The target was glycerophosphodiester phosphodiesterase from the TACK group.

Target sequence: MVFVIGHRGAKAYEPENTLRSLARALTFGVDAVEVDVRACKDGALVVIHDETVDRTTNGKGKVKDLTLNQLKRLDAGMGEKIPLLSEVLDFVKGKSMLLIEIKEKGIEDRVVKEVIDRDMLGDVVFISFYHTSIAKVKDLAPKSKTGIIFTCEPVDPADLAVKAKAEVLLPSYMTLTEHVVKKAHEKGLMVYTWVLNKPEEIIAALELGVDGFASDKPDLAVKYAKKQRTLLTW

Starting nanobody (VHH) sequence: DVQLQASGGGSVQAGGSLRLSCVASQNLSRFSTLGWYRQVPGSQRERVALIILEFTGYAGSVEGRFTISRDNAKNSIYLQMNNLKPEDSAVYYCRARNRNDYWGQGTQVTVSS

Predicted starting complex, target first:
């Protein structure tokens, strides 16, 4: 069963990384949604992709230089606010799996705590470009599910994941190869590629044997990934 | 302490229509997710239709035939079921969710060929 992930929710249709975007993706029947997490000036965990607020909001400045109150005054598109990670967790609980991308080092313990406090460790996959952050998440919560994100072509892709104690490899589609999938599967590891927004990309990735993929267009993704819509149970 | 009361089920011939209703004991605005699910004995409960915020979604097997809606003034969730098929026969459950999860008691829909 191929795992369909709504990238920042339904980024092609709604303001990315907002509750609105997550809601839209969920109505299309994705298996999971993915969000990006950073800490703001006063240490609160907020859901936003960039280091700055400039691209996705009506404001300017670095996330780490703005307080939660300042961030919550911003329009993240269509009247949406930048969510707290806690708000996202509460919203998705019981609806789907959640991939949490840790966008900066030094917040791992707080991210893990938010998930554990909600008894959602079994409903989350922690992912990051910082493979050392993934190792730290596993140390903090040995039963966690984790994944390593990369854009390179590693000589030994499965070894990268094993060394990080991760269960999932998340290679960019631009460098995805049959070799990556084969090596991951030989070690019992999963491959989720990203970001697939065209039918031909989805078909090609499925032919390579990926276990899942992220899309900005989760309606398209569900259509091509599944011959019949699969209802996620609660 | 939230209660959901489902009604409107019954027997109908294939091609017919039914309208299910679900009345909540509290204001629907408290919930981020409203929905209808169905279950055939011996099978897992399956999602039929959802309202999440302002968006609606449907199972592929019912899309184009079923319509979910809400009436906030009446604290009610509806499922209009048109062009019913024998495979739509099931117990239908309404659901309302925020951090807590609430289910109606179910209403039987039987579609004869």
């Amino acid at each position: 069963m191929v795992f369909v992930i709504g990238h920042r929710g339904a980024k092609a249709y709604e303001p990315e990384n907002t509750l609105r975007s997550l809601a839209r993706a969920l109505t299309f029947g994705v298996d999971a949604v993915e969000v990006d997490v950073r800490a703001c000036k006063d240490g609160a965990l907020v859901v936003i992709h960039d280091e700055t607020v400039d691209r996705t909001t009506n404001g300017k400045g670095k996330v780490k230089d703005l307080t939660l109150n300042q961030l919550k005054r911003l329009d993240a598109g269509m009247g949406e606010k930048i969510p707290l990670l806690s708000e996202v967790l509460d919203f998705v609980k019981g609806k789907s799996m959640l991939l949490i991308e840790i966008k900066e080092k030094g917040i791992e313990d707080r991210v893990v705590k938010e998930v554990i406090d909600r008894d959602m460790l079994g409903d989350v996959v922690f992912i990051s470009f910082y493979h050392t952050s993934i190792a730290k998440v596993k140390d903090l919560a040995p039963k966690s599910k984790t994944g390593i994100i990369f854009t390179c072509e590693p000589v030994d892709p499965a070894d990268l994941a094993v060394k990080a104690k991760a269960e999932v490899l998340l290679p960019s589609y631009m460098t995805l190869t049959e070799h990556v999938v084969k090596k991951a599967h030989e070690k019992g590891l999963m491959v989720y590629t990203w970001v697939l927004n065209k039918p031909e990309e989805i078909i090609a990735a499925l032919e390579l044997g990926v276990d899942g993929f992220a899309s900005d267009k989760p309606d398209l993704a569900v259509k091509y990934a599944k011959k019949q819509r699969t209802l996620l149970t609660w | 302490d939230v209660q959901l009361q489902a009604s409107g089920g019954g027997s109908v011939q294939a091609g017919g229509s039914l309208r299910l209703s679900c009345v909540a004991s509290q204001n629907l605005s408290r919930f981020s997710t409203l929905g209808w699910y169905r279950q055939v004995p011996g099978s897992q409960r399956e999602r039929v239709a959802l309202i999440i915020l302002e968006f609606t979604g449907y199972a592929g097997s019912v899309e184009g035939r079923f319509t979910i809606s809400r009436d906030n003034a009446k604290n009610s969730i509806y499922l209009q079921m048109n062009n019913l098929k024998p495979e739509d026969s099931a117990v239908y459950y309404c659901r309302a969710r925020n951090r807590n999860d609430y289910w109606g008691q179910g209403t039987q829909v039987t579609v004869s060929s």

All structures and effects described here were computed, not measured, with each predicted complex assessed at its binding interface.

The first candidate, p.Phe55Val + p.Asn98Pro (numbered sequentially along each chain), came out behind the starting design, the initial reference, in the prediction. Phe55, in the binder's CDR2 loop, had rested against target Glu14, Arg20, Ala23, Arg24 and Thr27, whereas Asn98 in CDR3 had no consistent partner. The candidate could not be placed reliably on the target. Valine offers less surface than phenylalanine and proline restricts the backbone, so either mutation could have been responsible.

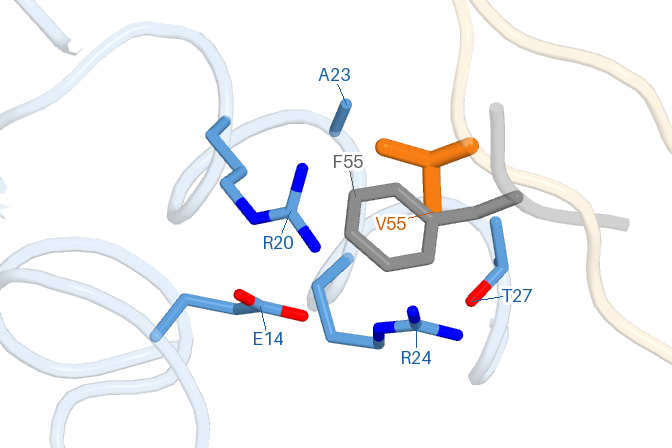
The p.Phe55Val mutation, with the old side chain in gray, the new one in orange, and target Glu14, Arg20, Ala23, Arg24 and Thr27 in blue. Here and below, any dashes link polar atoms that lie close in one sampled model; the text goes by what most predictions agree on, which may be fewer bonds.

With p.Phe55Asp + p.Arg97Tyr, computed binding went down. Binder Arg97, in CDR3, had hydrogen-bonded to the backbone of target Lys93 and touched Gly94, close to the positive charge of Lys95. No dependable pose emerged, and the effect of replacing this arginine could not be separated from that of losing the binder's Phe55 ring.

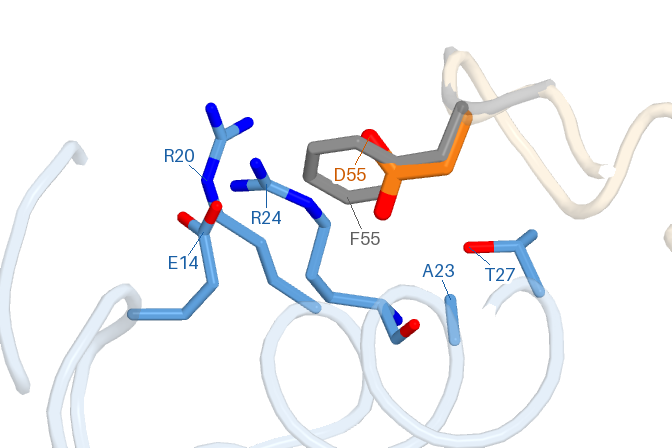
The p.Phe55Asp mutation overlaid on the reference pose, with target Glu14, Arg20, Ala23, Arg24 and Thr27.

The CDR2 mutation p.Ile52Val was predicted to diminish binding. The isoleucine had nestled against a largely nonpolar patch formed by target Ala23, Leu26, Thr27 and Phe91. Valine is only one carbon smaller, yet the binder's placement became uncertain, suggesting that this patch needed the full reach of isoleucine.

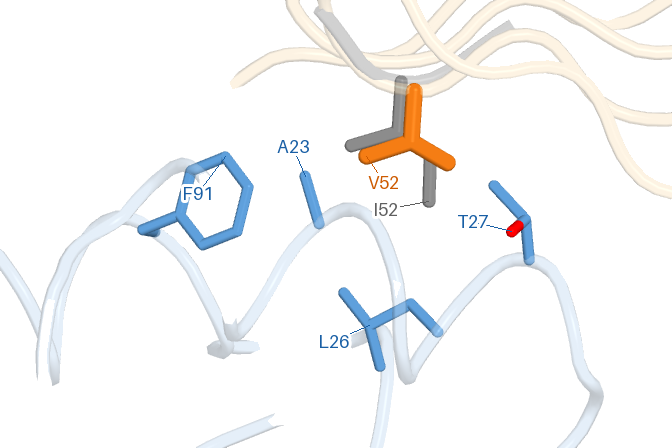
The p.Ile52Val mutation beside target Ala23, Leu26, Thr27 and Phe91.

At the next position, p.Leu53Glu was expected to make a weaker binder. The leucine had lain against target Ala23 and Phe91, and its replacement left no trustworthy pose. A carboxylate is costly to strip of water, which may have made it a poor partner for these nonpolar side chains.

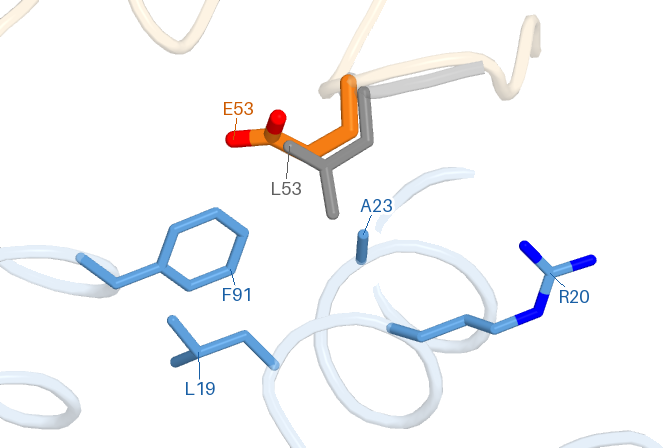
The p.Leu53Glu mutation with target Leu19, Arg20, Ala23 and Phe91.

For p.Gly57His, also in CDR2, the predicted effect was negative. The glycine had only grazed target Thr27, so its contacts explained little, and the new complex was too uncertain to interpret. Histidine might have crowded the interface or disfavored a backbone shape that glycine allowed.

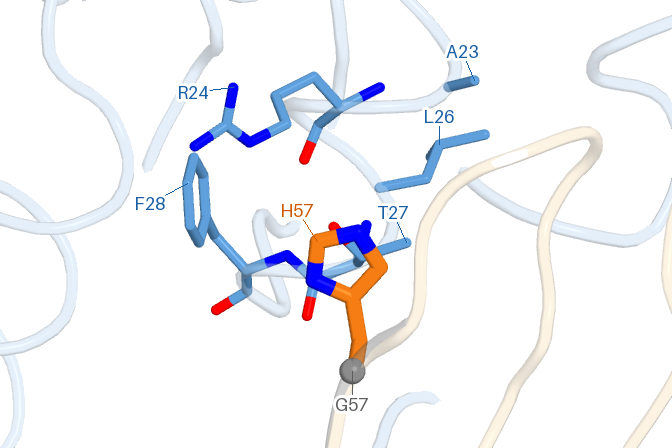
The p.Gly57His mutation overlaid on the reference pose, with target Ala23, Arg24, Leu26, Thr27 and Phe28.

The candidate carrying p.Phe55Glu fell behind in the prediction. In principle, glutamate could have paired with target Arg20 or Arg24, but no convincing binding arrangement was found. The aromatic ring probably offered something that charge could not replace: a broad face to lay against target Ala23 and the hydrocarbon portions of the surrounding side chains.

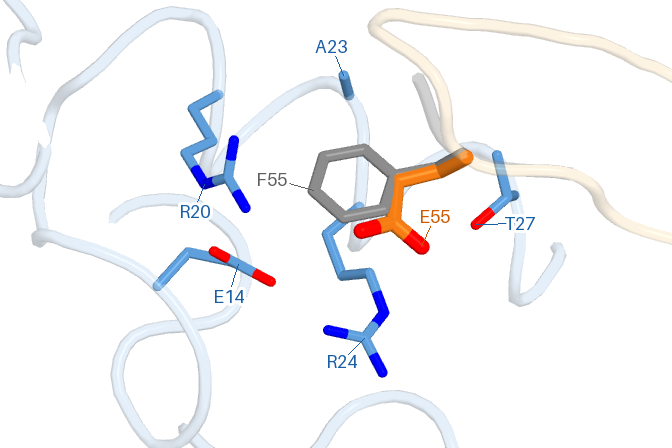
The p.Phe55Glu mutation overlaid on the reference pose, with target Glu14, Arg20, Ala23, Arg24 and Thr27.

Computed binding dropped with p.Thr56Arg. This CDR2 threonine had made only glancing contact with target Thr27, and the arginine candidate had no well-defined position on the target. So marginal a contact did not explain the result, although a long, charged side chain may have been hard to accommodate there.

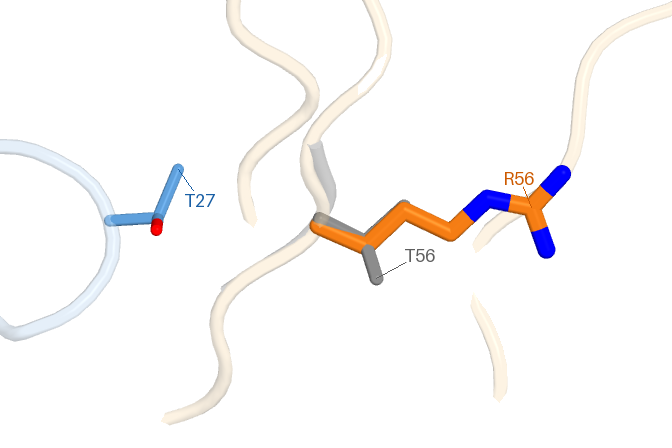
The p.Thr56Arg mutation next to target Thr27.

In CDR3, p.Arg97Met was predicted to boost binding greatly. The arginine's hydrogen bond to the backbone of target Lys93 disappeared, but so did its positive charge beside target Lys95. The pose shifted, and methionine settled against target Gly94 and Lys95. Relief from repulsion, together with a flexible nonpolar side chain suited to lysine's hydrocarbon stem, plausibly outweighed the lost bond. This candidate became the reference.

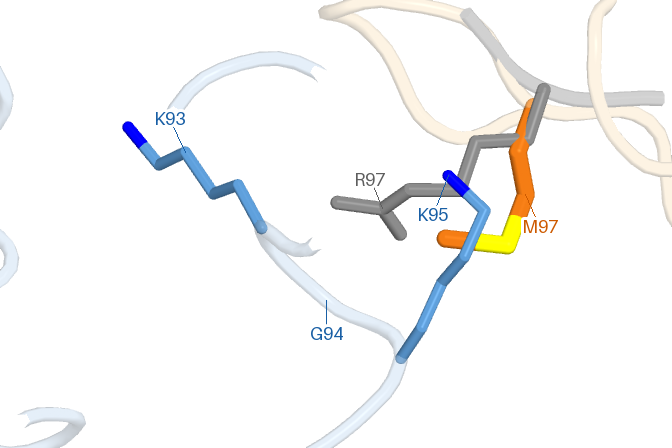
The p.Arg97Met mutation with target Lys93, Gly94 and Lys95.

Changing that position again with p.Met97Lys sent computed binding sharply down. The pose moved, and the new lysine kept the contact with target Gly94 but lost the one with Lys95. Because lysine resembles methionine in length and flexibility, this supported the idea that positive charge was unwelcome here. Met97 was retained.

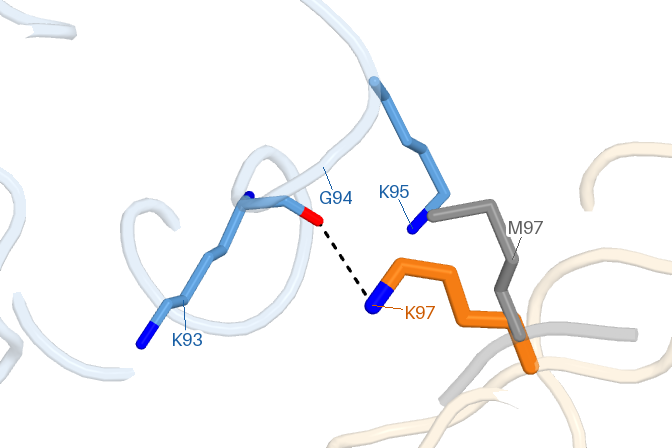
The p.Met97Lys mutation with target Lys93, Gly94 and Lys95.

The p.Phe55Ala candidate was expected to be a much weaker binder than the reference. A methyl group could hardly cover the surface that the ring had spanned, from target Glu14 to Thr27, and no reliable pose was obtained. Since alanine added no charge, the result pointed to the loss of packing itself.

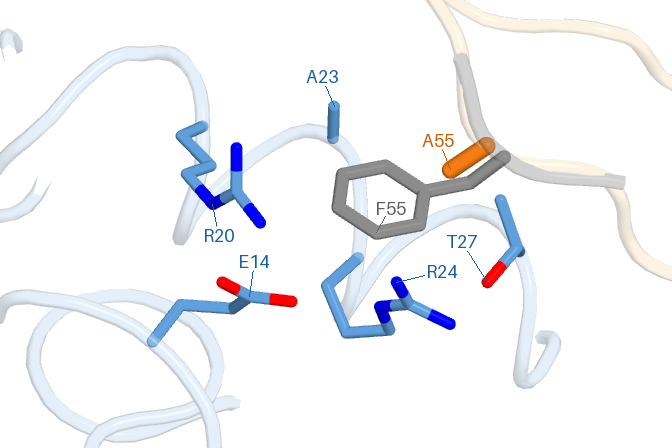
The p.Phe55Ala mutation among target Glu14, Arg20, Ala23, Arg24 and Thr27.

With p.Leu53Arg, the candidate came out ahead in the prediction. Where leucine had touched target Ala23 and Phe91, arginine lay along Arg20 and Ala23 and formed a salt bridge with Glu80. That pairing apparently outweighed both the nearby like charge of target Arg20 and the loss of contact between binder Ser32 and target Phe91. The acidic Glu80 also offered another possible reason why glutamate had fared poorly here. The reference now carried Arg53 and Met97.

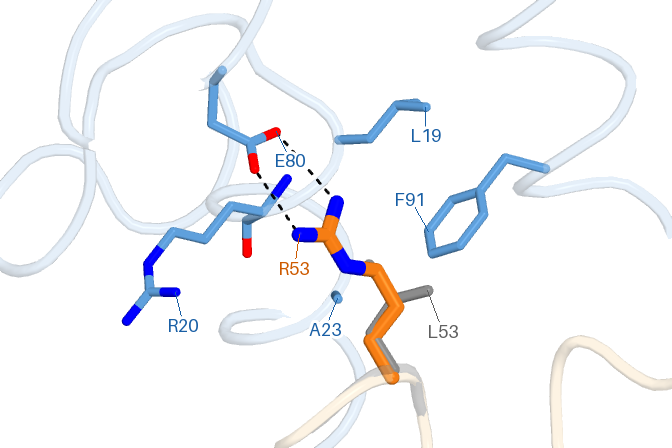
The p.Leu53Arg mutation with target Leu19, Arg20, Ala23, Glu80 and Phe91.

Next came p.Phe31Lys + p.Thr56Ile, whose predicted effect was positive. Binder position 31, in CDR1, had no persistent target contact before or after, and position 56 still only brushed target Thr27. The differences lay elsewhere. Binder Ile52 traded contact with target Thr27 for Lys95, binder Arg95 gained a hydrogen bond to the backbone of target Gly94, and binder Ser32 lost one to target Lys95. The mutated residues' own contacts did not explain the gain, and neither could be credited alone. Both were carried into the reference.

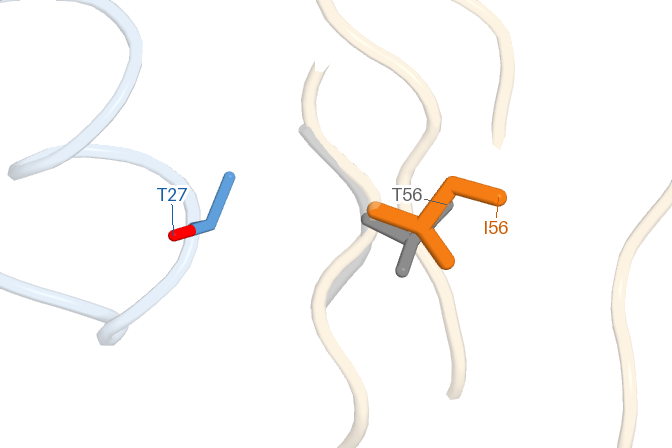
The p.Thr56Ile mutation next to target Thr27.

The CDR3 mutation p.Arg95Tyr was predicted to diminish binding severely. Binder Arg95 had hydrogen-bonded to the backbones of target Gly94 and Trp234, whereas tyrosine found no lasting partner. Binder Ile52 also switched from target Lys95 back to Thr27. Arginine's flexible chain ends in several hydrogen-bond donors, and a rigid ring with a single hydroxyl probably could not reach the same acceptors.

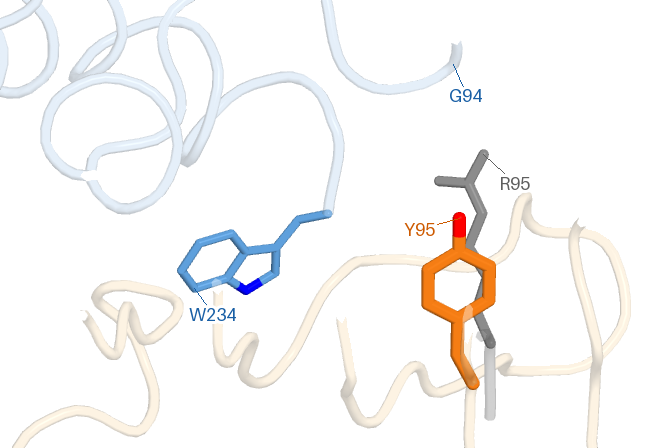
The p.Arg95Tyr mutation with target Gly94 and Trp234.

The pair p.Glu54Asp + p.Phe55Thr finished far behind in the prediction. Binder Glu54, in CDR2, had formed a salt bridge with target Arg20 while sitting near the like charge of Glu80. Aspartate kept the charge with less reach, and threonine removed the neighboring aromatic ring. The resulting pose was uncertain. Earlier candidates suggested that losing the ring could have sufficed, so the cost of shortening Glu54 remained unknown.

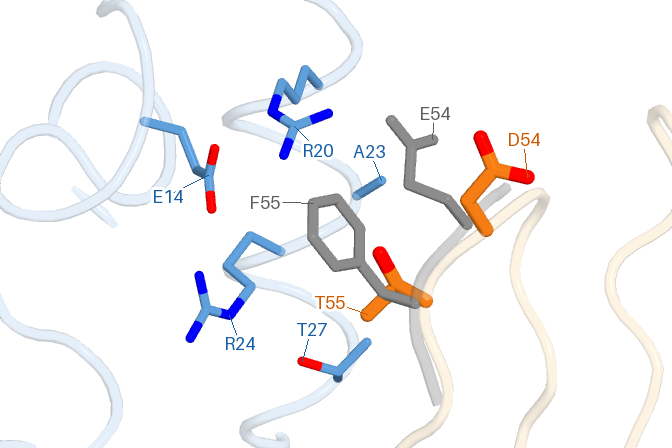
The p.Glu54Asp + p.Phe55Thr mutations overlaid on the reference pose, with target Glu14, Arg20, Ala23, Arg24 and Thr27.

In CDR1, p.Ser32Asp + p.Thr33Glu had a strongly negative predicted effect. Binder Ser32 had lacked a stable contact in the reference, whereas Asp32 met target Phe91 and formed a salt bridge with Lys95. Binder Thr33 had leaned on that lysine, but Glu33 scarcely reached it. Elsewhere, binder Arg47 lost its hydrogen bond to the backbone of target Leu26, binder Arg53 lost a contact it had by then made with target Phe91, and binder Ile52 exchanged target Lys95 for Thr27. The new salt bridge seemingly could not offset these disturbances.

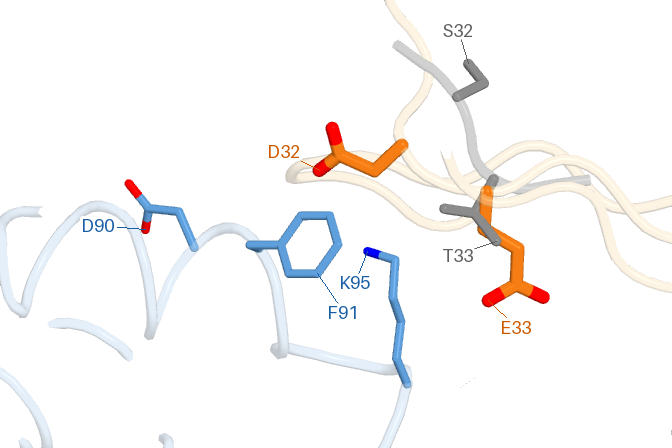
The p.Ser32Asp + p.Thr33Glu mutations with target Asp90, Phe91 and Lys95.

On its own, p.Thr33Glu lowered computed binding steeply. This time the glutamate both lay against target Lys95 and formed a salt bridge with it. Again, however, binder Ile52 left that lysine for Thr27, and binder Arg53 parted from target Phe91. The small, neutral threonine may have allowed neighboring packing that was worth more than an added charge pair.

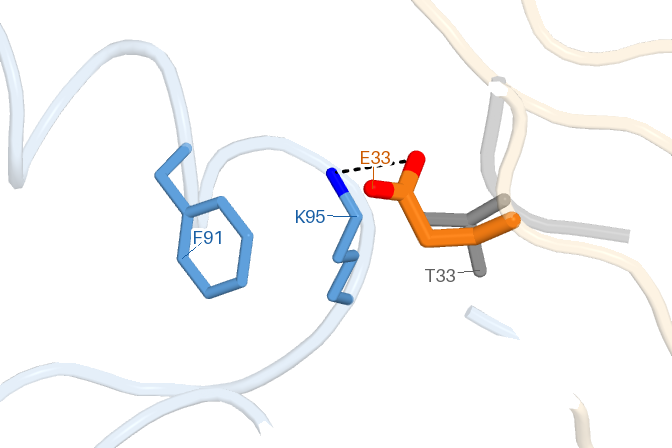
The p.Thr33Glu mutation beside target Phe91 and Lys95.

The p.Phe55Gly candidate was expected to bind far more weakly than the reference. Glycine left no side chain to cover the target helix around Ala23, and the binder could not be positioned with any certainty. Added loop flexibility might have contributed, but loss of the ring was the simplest reading across all the replacements at this position.

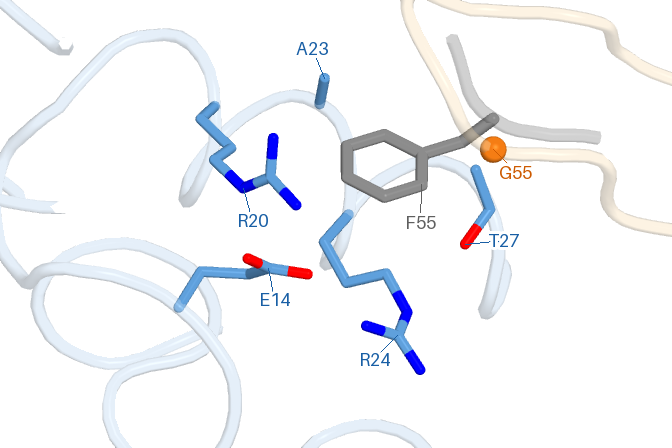
The p.Phe55Gly mutation among target Glu14, Arg20, Ala23, Arg24 and Thr27.

The best design overall carried p.Phe31Lys + p.Leu53Arg + p.Thr56Ile + p.Arg97Met. It came out far ahead of the starting design in the prediction, and its interface was modelled with confidence.

Final sequence: DVQLQASGGGSVQAGGSLRLSCVASQNLSRKSTLGWYRQVPGSQRERVALIIREFIGYAGSVEGRFTISRDNAKNSIYLQMNNLKPEDSAVYYCRAMNRNDYWGQGTQVTVSS

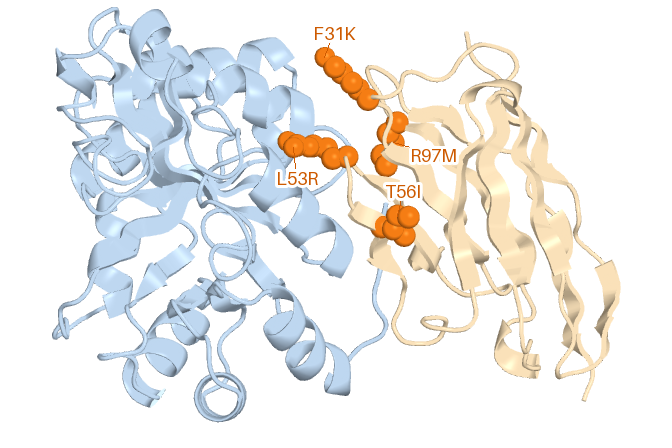
The whole final complex, with the target in pale blue, the binder in pale orange, and side chains that differ from the start as orange spheres.

Against this target, the predictions favored a CDR2 that combined nonpolar packing with well-placed charges. Binder Phe55 laid a large aromatic face on the target's Arg20 to Thr27 stretch, and binder Ile52 supplied hydrophobic bulk at target Ala23, Leu26, Phe91 and Lys95. Between them, a long positive side chain at position 53 reached target Glu80, while Glu54, never changed alone, paired with target Arg20.

Around target Gly94 and Lys95, the predictions preferred uncharged methionine at binder position 97, small neutral threonine at 33, and arginine at 95 for backbone hydrogen bonds. Binder Lys31 and Ile56 were supported only as a pair. Binder Tyr37 and Gln44 touched target Thr233 and Leu232, respectively, and binder Arg47 and Leu50 met target Leu26, but their importance went untested.

In the binder, the predictions argued against shrinking Ile52, giving up the Phe55 ring, putting tyrosine at 95, or placing positive charge at 97. They also disfavored arginine at 56, histidine at 57, and glutamate at 53 or 33, even where the last gained a salt bridge. On this surface, a new charge pair appeared worthwhile only when the surrounding packing could accommodate it.